A minibinder for a methionine-rich site on a sterol carrier protein

A methionine on a target helix, with three more close by, marked the binding site on this sterol carrier protein from Thermoplasmatales. Such flexible, nonpolar side chains can mold themselves around a partner, and here they were bordered by charged residues.

Target sequence: MAKFPSDEWAKEYTEKLNSNPAYAEAGKTWDDSLTFVVQPDETYNDSWYLYLNLKAGKCIDSKVGKAESDVPKATFKYMGKYSNWVKLIKGEIDPIQGLMTGKFKLDGSMMKIMRYTNAAKEMVNTAKMVDSQF

Starting binder, 94 residues: DEEELERLRERLFFEFFIKFLEGLKNGEVKSKEDAKKFFKEQYEEFAKRVGVDEDPEEIESALEFYERFLDDFLNADEDEKDELEEILELFRNR

Folding the sequences together gives this model.
Amino acid sequence: MAKFPSDEWAKEYTEKLNSNPAYAEAGKTWDDSLTFVVQPDETYNDSWYLYLNLKAGKCIDSKVGKAESDVPKATFKYMGKYSNWVKLIKGEIDPIQGLMTGKFKLDGSMMKIMRYTNAAKEMVNTAKMVDSQF
Amino acid sequence: DEEELERLRERLFFEFFIKFLEGLKNGEVKSKEDAKKFFKEQYEEFAKRVGVDEDPEEIESALEFYERFLDDFLNADEDEKDELEEILELFRNR
């Protein structure tokens, strides 16, 4: 069990992503970096960044930070408040739906990310595999 | 039933996005004014069918998503614009 968000959570997430054959297939052509950004709300008074360097269905490098300057610059950033991240990880909302409804914001090409909806779905399915404490 | 409501929301948002992509492809949506009008009409229908008011901040962010997608499409070269059909096929096959 790992507290979300945390260094331990990020380690478990990246290990499970790299051992998830469904992501290996869905993300096999995704070769851009992506940062998850957990933003503060009334229940989480901090910021959390998880940088993921994604290539050929694997996360080949990752880094956790508390500020954008703590992590490498990524091609994409997927940003949302803590409470919406909790809903996403629990499977209550879809990651693409999150953009359409305004619960999450994307920095990066909107058209490009829409071609990788299956990879995005498997990234969230991987997050559900982490035994998360909220 | 919360799970049924979330499935309805998901289905409606994907249908809404497919209609938006079709509007981009056929030229019905070609300016920020068109995107705002499209979003307002679809959101009004969505709100009636779901029966729950959404957070105003989230509504504003959702409109921004559609406006940014339009900007990406309008600034795309011909090869990138051909990608729109691929995106449509992906969403129609969900």
């Amino acid at each position: 069990m790992a507290k979300f968000p945390s260094d331990e959570w990020a380690k478990e997430y990246t290990e499970k992503l790299n051992s998830n054959p469904a992501y290996a297939e869905a993300g096999k052509t995704w070769d851009d970096s992506l940062t998850f950004v957990v933003q503060p709300d009334e229940t989480y008074n901090d910021s959390w960044y998880l940088y993921l360097n994604l290539k050929a269905g694997k996360c080949i490098d990752s880094k956790v930070g508390k500020a954008e300057s703590d992590v490498p610059k990524a091609t994409f950033k997927y940003m949302g408040k803590y409470s919406n991240w909790v809903k996403l990880i629990k499977g209550e909302i879809d990651p693409i739906q999150g953009l359409m409804t305004g619960k999450f914001k994307l920095d990066g090409s909107m058209m490009k990310i829409m071609r990788y909806t299956n990879a995005a779905k498997e990234m969230v399915n991987t997050a559900k595999m982490v035994d998360s404490q909220f | 039933d919360e799970e049924e409501l979330e499935r309805l929301r998901e289905r409606l948002f994907f249908e809404f996005f497919i209609k938006f992509l079709e509007g981009l492809k056929n030229g019905e949506v070609k300016s920020k004014e068109d995107a705002k009008k499209f979003f307002k009409e679809q959101y009004e229908e969505f709100a009636k069918r779901v029966g729950v008011d959404e957070d105003p901040e989230e509504i504003e962010s959702a409109l921004e998503f559609y406006e940014r997608f339009l900007d990406d499409f309008l600034n795309a070269d011909e090869d990138e614009k051909d990608e729109l059909e691929e995106i449509l096929e992906l969403f129609r096959n969900r």

The binder faced the target's M100, M110, M111 and M114 with its helices 1, 3 and 4. All structures and changes in binding described here were computed, and none was confirmed by measurement. Each variant was made from, and compared with, the best design up to that point, called the parent sequence. Mutations always refer to the binder.

Variant 1. D58 and E72 replaced two acidic residues of helix 3 (E58D/D72E). E58 had touched target G102 and formed a salt bridge with K103, while D72 had met target M111 and hydrogen-bonded to the M110 backbone. The result was a predicted gain, and this became the parent sequence. D58 kept the same partners. E72 added hydrogen bonds to target S109 and the M111 backbone, so its extra reach probably helped, although neither mutation was tested alone.

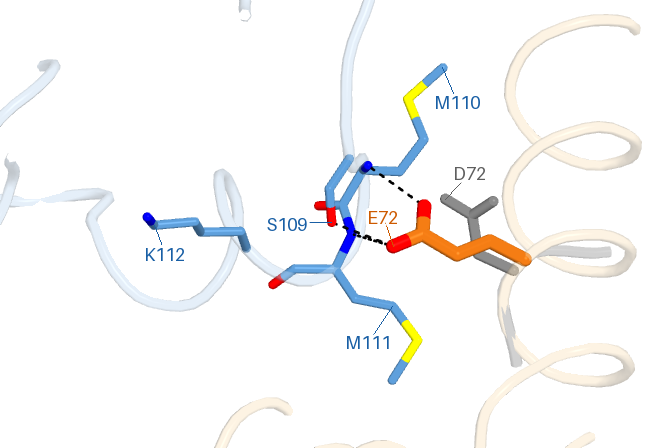
D72E beside target S109, M110, M111 and K112, with the old side chain gray, the new one orange and target residues blue. In every panel, a dashed line is a polar contact in that particular model; the text follows the consensus of the predictions, so the two can differ.

Variant 2. F17M/F69A removed two rings: F17 on helix 1 had rested against target M100 and M114, and F69 on helix 3 against M110 and M111. The predicted loss was large. Methionine at 17 reached the same partners, but A69 only grazed M110, and other helix 1 contacts disappeared. Less aromatic cover over the methionines was a likely cause.

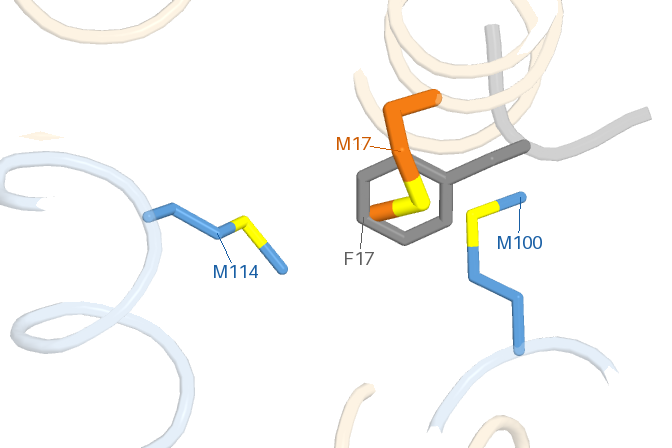
F17M with target M100 and M114.

Variant 3. R9Q/E72Y changed R9 of helix 1, which only brushed target Q97, and E72, which hydrogen-bonded to target S109 and the backbone of M110 and M111. The variant ranked lower. Q9 remained peripheral, while Y72 touched M111 but made none of those hydrogen bonds. A ring appeared to be a poor substitute for the carboxylate.

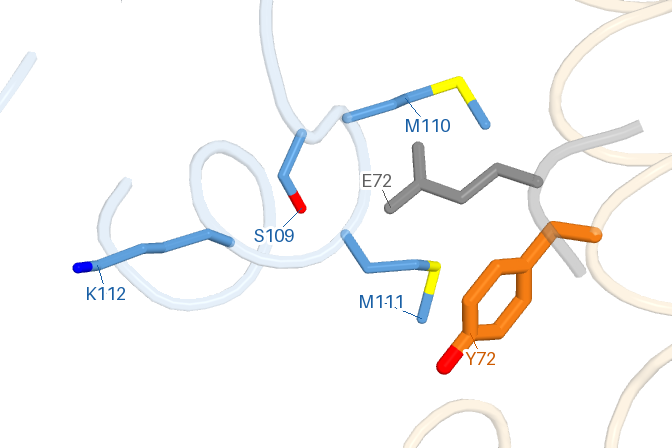
E72Y with target S109, M110, M111 and K112.

Variant 4. E57D/F73I altered helix 3, where E57 had paired with target K81 and F73 had leaned on target M111. It was predicted to bind more weakly. I73 still met M111, but D57 found no lasting partner, and binder R94 lost its salt bridge to target D94. Aspartate may have been too short to reach K81, though the missing ring could also have mattered.

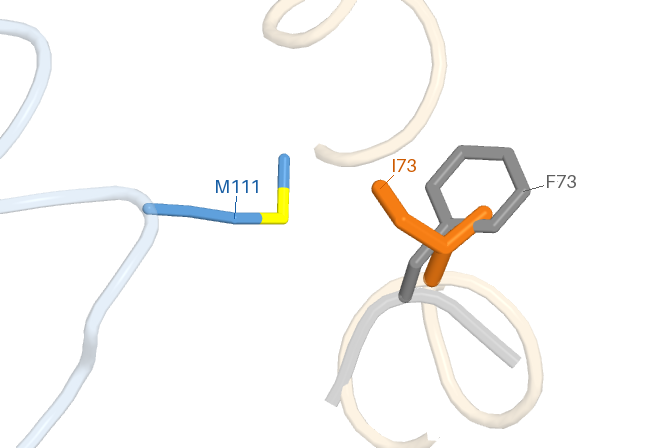
F73I with target M111.

Variant 5. In F13Y/E72L, the replaced residues were F13 of helix 1, against target M100 and T101, and the hydrogen-bonding E72. The pair was predicted to destabilize the complex. Y13 traded M100 for Q97, and L72 retained only M111. As in variant 3, nonpolar contact apparently could not make up for the hydrogen bonds.

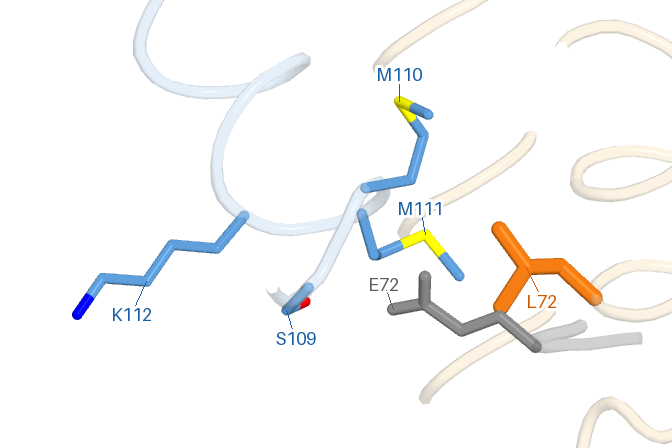
E72L with target S109, M110, M111 and K112.

Variant 6. F14R/F73L replaced F14 of helix 1, which in the parent sequence touched target I96, Q97 and M100, and F73, beside target M111. A predicted loss followed. R14 hardly reached Q97, L73 hardly reached M111, and the bridge from binder R94 to target D94 vanished. Both sites had loosened, so their shares could not be separated.

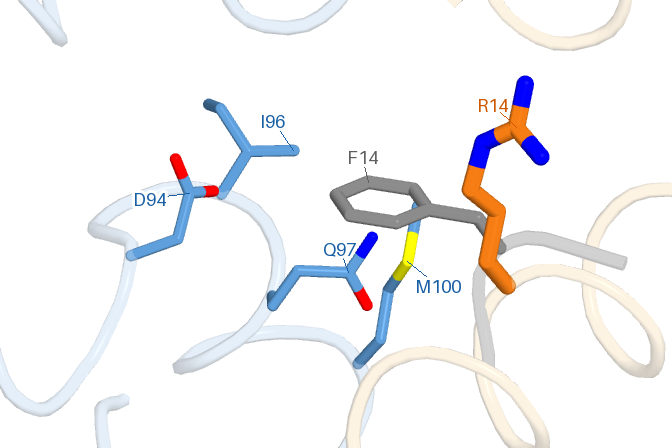
F14R with target D94, I96, Q97 and M100.

Variant 7. F17M/F73L exchanged the ring over target M100 and M114 and the ring beside target M111. This variant ranked far lower. M17 held only M100, while L73 kept its contact with M111. Both large losses so far shared F17M, suggesting that a flexible chain filled this position poorly, although each had also removed a second ring.

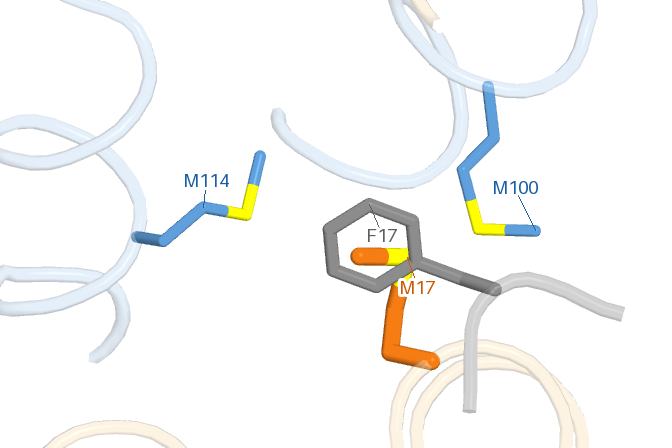
F17M with target M100 and M114.

Variant 8. S61A/L90I changed S61 of helix 3, next to target G102, and L90 of helix 4, along target R115. Predicted binding was about the same, and the parent sequence was retained. Both new residues kept these partners, so the positions seemed tolerant of conservative changes. The bridge from binder E57 to target K81 disappeared without evident cost, a caution against blaming it alone for variant 4.

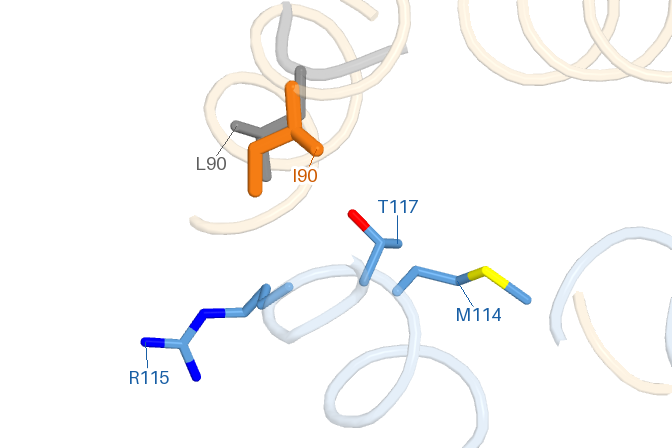
L90I with target M114, R115 and T117.

Variant 9. D58S/R94K involved two salt bridges, from binder D58 to target K103 and from the binder's terminal R94 to target D94. The complex was predicted to be destabilized. S58 hydrogen-bonded to K103, and K94 turned to target T117. These hydrogen bonds were probably worth less than the charge pairs they replaced.

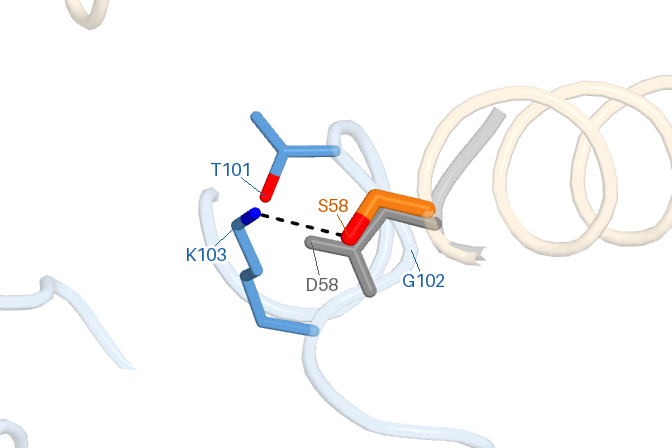
D58S with target T101, G102 and K103.

Variant 10. E10F/F14N changed successive turns of helix 1. E10 had touched target Q97 and sat near the like-charged D94, while F14 had met target I96, Q97 and M100. The variant was predicted to bind more tightly and became the parent sequence. F10 lay against D94 and Q97, with a backbone hydrogen bond to Q97, whereas N14 scarcely touched the target. Relief of charge repulsion and the new ring contacts plausibly outweighed the loss of F14, but the mutations were not separated.

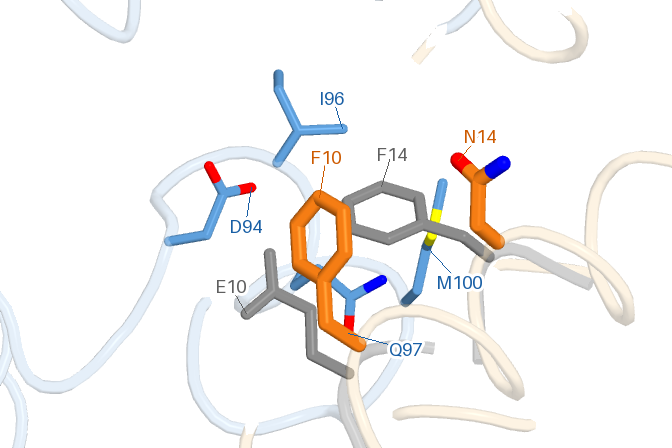
E10F and F14N with target D94, I96, Q97 and M100.

Variant 11. F17V/E54Y replaced the ring spanning target M100 and M114, along with the loop residue E54, which paired with target K103 in the parent sequence. It ranked lower. V17 reached only M100, Y54 had no lasting contact, and binder F10 came away from the target. A smaller residue at 17 may have shifted helix 1, compounding the lost salt bridge.

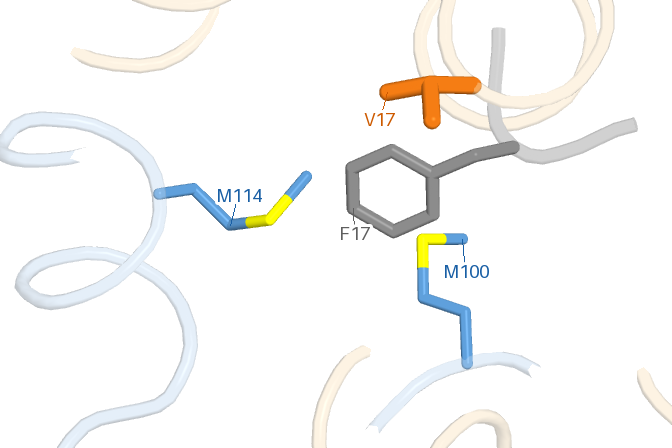
F17V with target M100 and M114.

Variant 12. E72K/E83Q removed two acids: E72, bonded to target S109 and the adjoining backbone, and E83 of helix 4, paired with target R115. Weaker binding was predicted. K72 touched only M111, and Q83 merely skimmed M111 and R115. Lysine cannot accept hydrogen bonds through its charged tip, and glutamine cannot form a salt bridge, so both probably contributed.

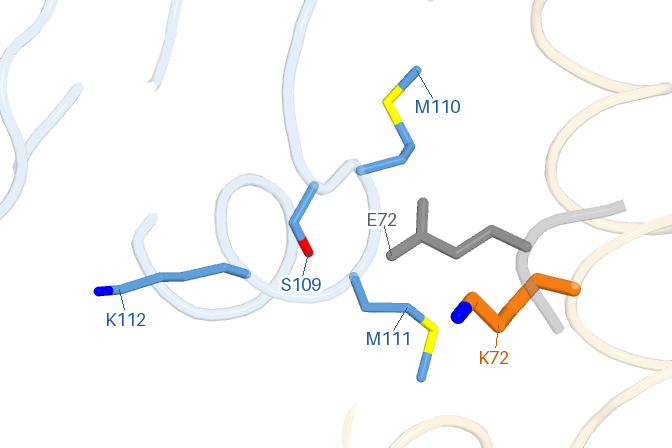
E72K with target S109, M110, M111 and K112.

Variant 13. F10K/I87F changed F10, against target D94 and Q97, and I87 of helix 4, nestled among target M111, M114 and R115. This gave a predicted loss. K10 kept the backbone hydrogen bond but formed no bridge to D94. F87 met only M114, and binder E86 and L90 lost hold of R115, suggesting that the bulkier ring had displaced helix 4.

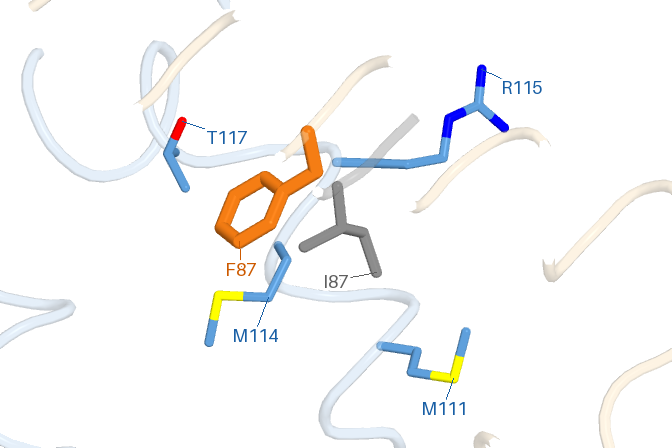
I87F with target M111, M114, R115 and T117.

Variant 14. F17H/E57A substituted the ring against target M100 and M114 and the acid paired with target K81. The variant ranked below the parent sequence. H17 preserved both methionine contacts, while A57 had no lasting partner. Histidine's smaller, more polar ring may have suited the methionines less well, though the lost charge was another possible cause.

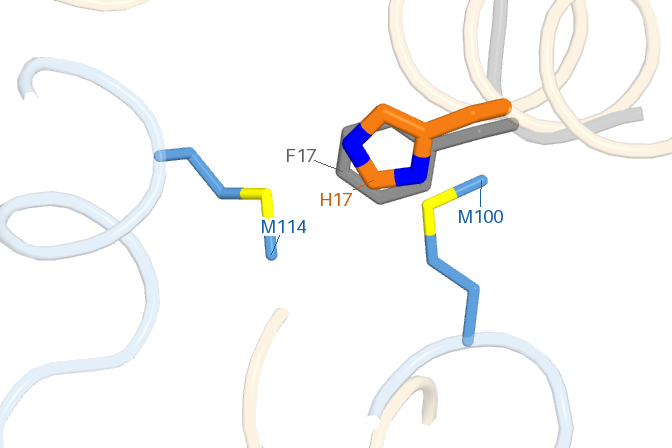
F17H with target M100 and M114.

Variant 15. F17Y/L90A added a hydroxyl to the ring over target M100 and M114 and trimmed the leucine beside target R115. It was predicted to bind more weakly. Y17 kept both partners, but A90 no longer reached the target. Either a hydroxyl in nonpolar surroundings or the gap at 90, which isoleucine had filled in variant 8, could have been responsible.

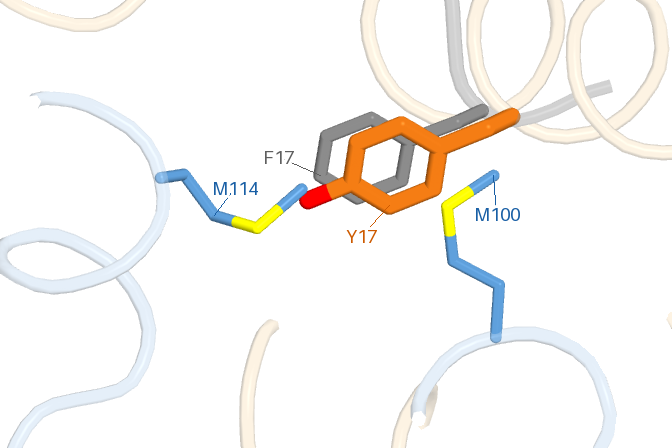
F17Y with target M100 and M114.

Variant 16. F65I/R68V changed the middle of helix 3. F65 had touched target L99, M100, M110 and M114, and R68 had touched M110 and hydrogen-bonded to the L106 backbone. The ranking was essentially unchanged, and the parent sequence stayed. I65 lost M114, and V68 kept only M110. Binder F69 picked up M114, which may have compensated.

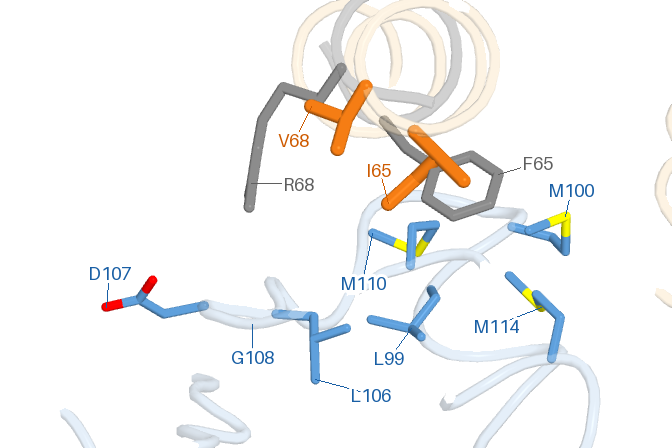
F65I and R68V with target L99, M100, L106, D107, G108, M110 and M114.

Variant 17. A62G/F69A shortened two helix 3 residues, A62 against target T101 and F69 against target M110 and M111. The mutations were predicted to destabilize the complex. G62 made only glancing contacts, A69 made no lasting ones, and binder F65 and F73 lost M114 and M111, respectively. Removing the ring probably loosened its neighbors, and glycine also tends to weaken helices.

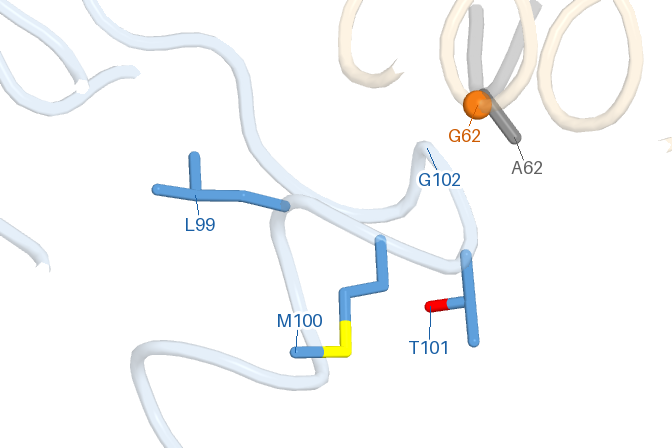
A62G with target L99, M100, T101 and G102.

Variant 18. E6M/F65I replaced E6 of helix 1, which just brushed target E92, and F65, amid target L99, M100, M110 and M114. The outcome was a predicted loss. M6 settled against E92, and binder F69 again took over M114 from position 65, but the bridges to target K81 and K105 disappeared. Since F65I had been tolerated alongside R68V, the accompanying mutation seemed to matter; the contacts did not clearly explain why.

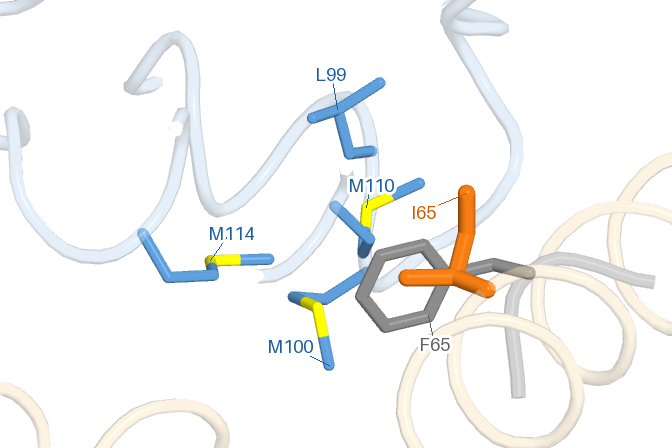
F65I with target L99, M100, M110 and M114.

Variant 10 was the best design overall, carrying E10F/F14N/E58D/D72E. It ranked higher than the starting binder, and its interface was predicted with confidence.

Final binder: DEEELERLRFRLFNEFFIKFLEGLKNGEVKSKEDAKKFFKEQYEEFAKRVGVDEDPEDIESALEFYERFLDEFLNADEDEKDELEEILELFRNR

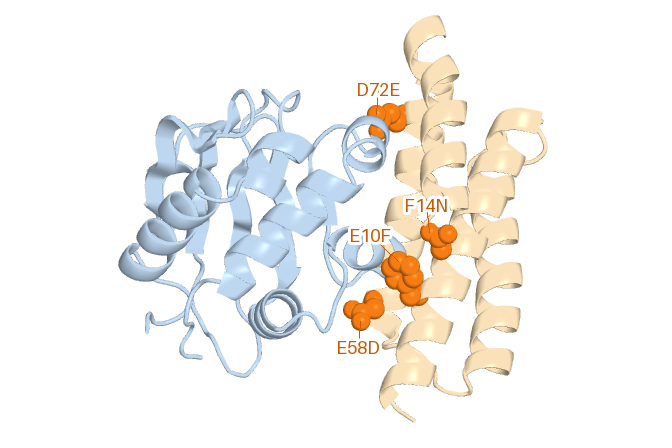
The final complex, with the target pale blue, the binder pale orange and side chains that differ from the start shown as orange spheres.

For this target, the predictions favored close nonpolar cover over M100, M110, M111 and M114, supplied by binder F17, F65, F69, F73, I87 and F91. Every variant that replaced F17, F69 or F73 ranked lower, although each carried a second mutation. Isoleucine was tolerated at 65 in one pairing and at 90, and F91 was never varied. The ring at 14 could be given up when position 10 became phenylalanine.

Around that core, the predictions favored glutamate at binder position 72 to hydrogen-bond with target S109 and the adjoining backbone, and phenylalanine at 10 beside target D94 and Q97. They also favored keeping complementary charges at the rim: acids at 54 and 58 for target K103, an acid at 83 for R115, and arginine at 94 for D94. The changes to avoid, by these predictions, were methionine above all at 17, alanine at 69 or 90, a bulky ring at 87, and a nonpolar, aromatic or positive side chain at 72.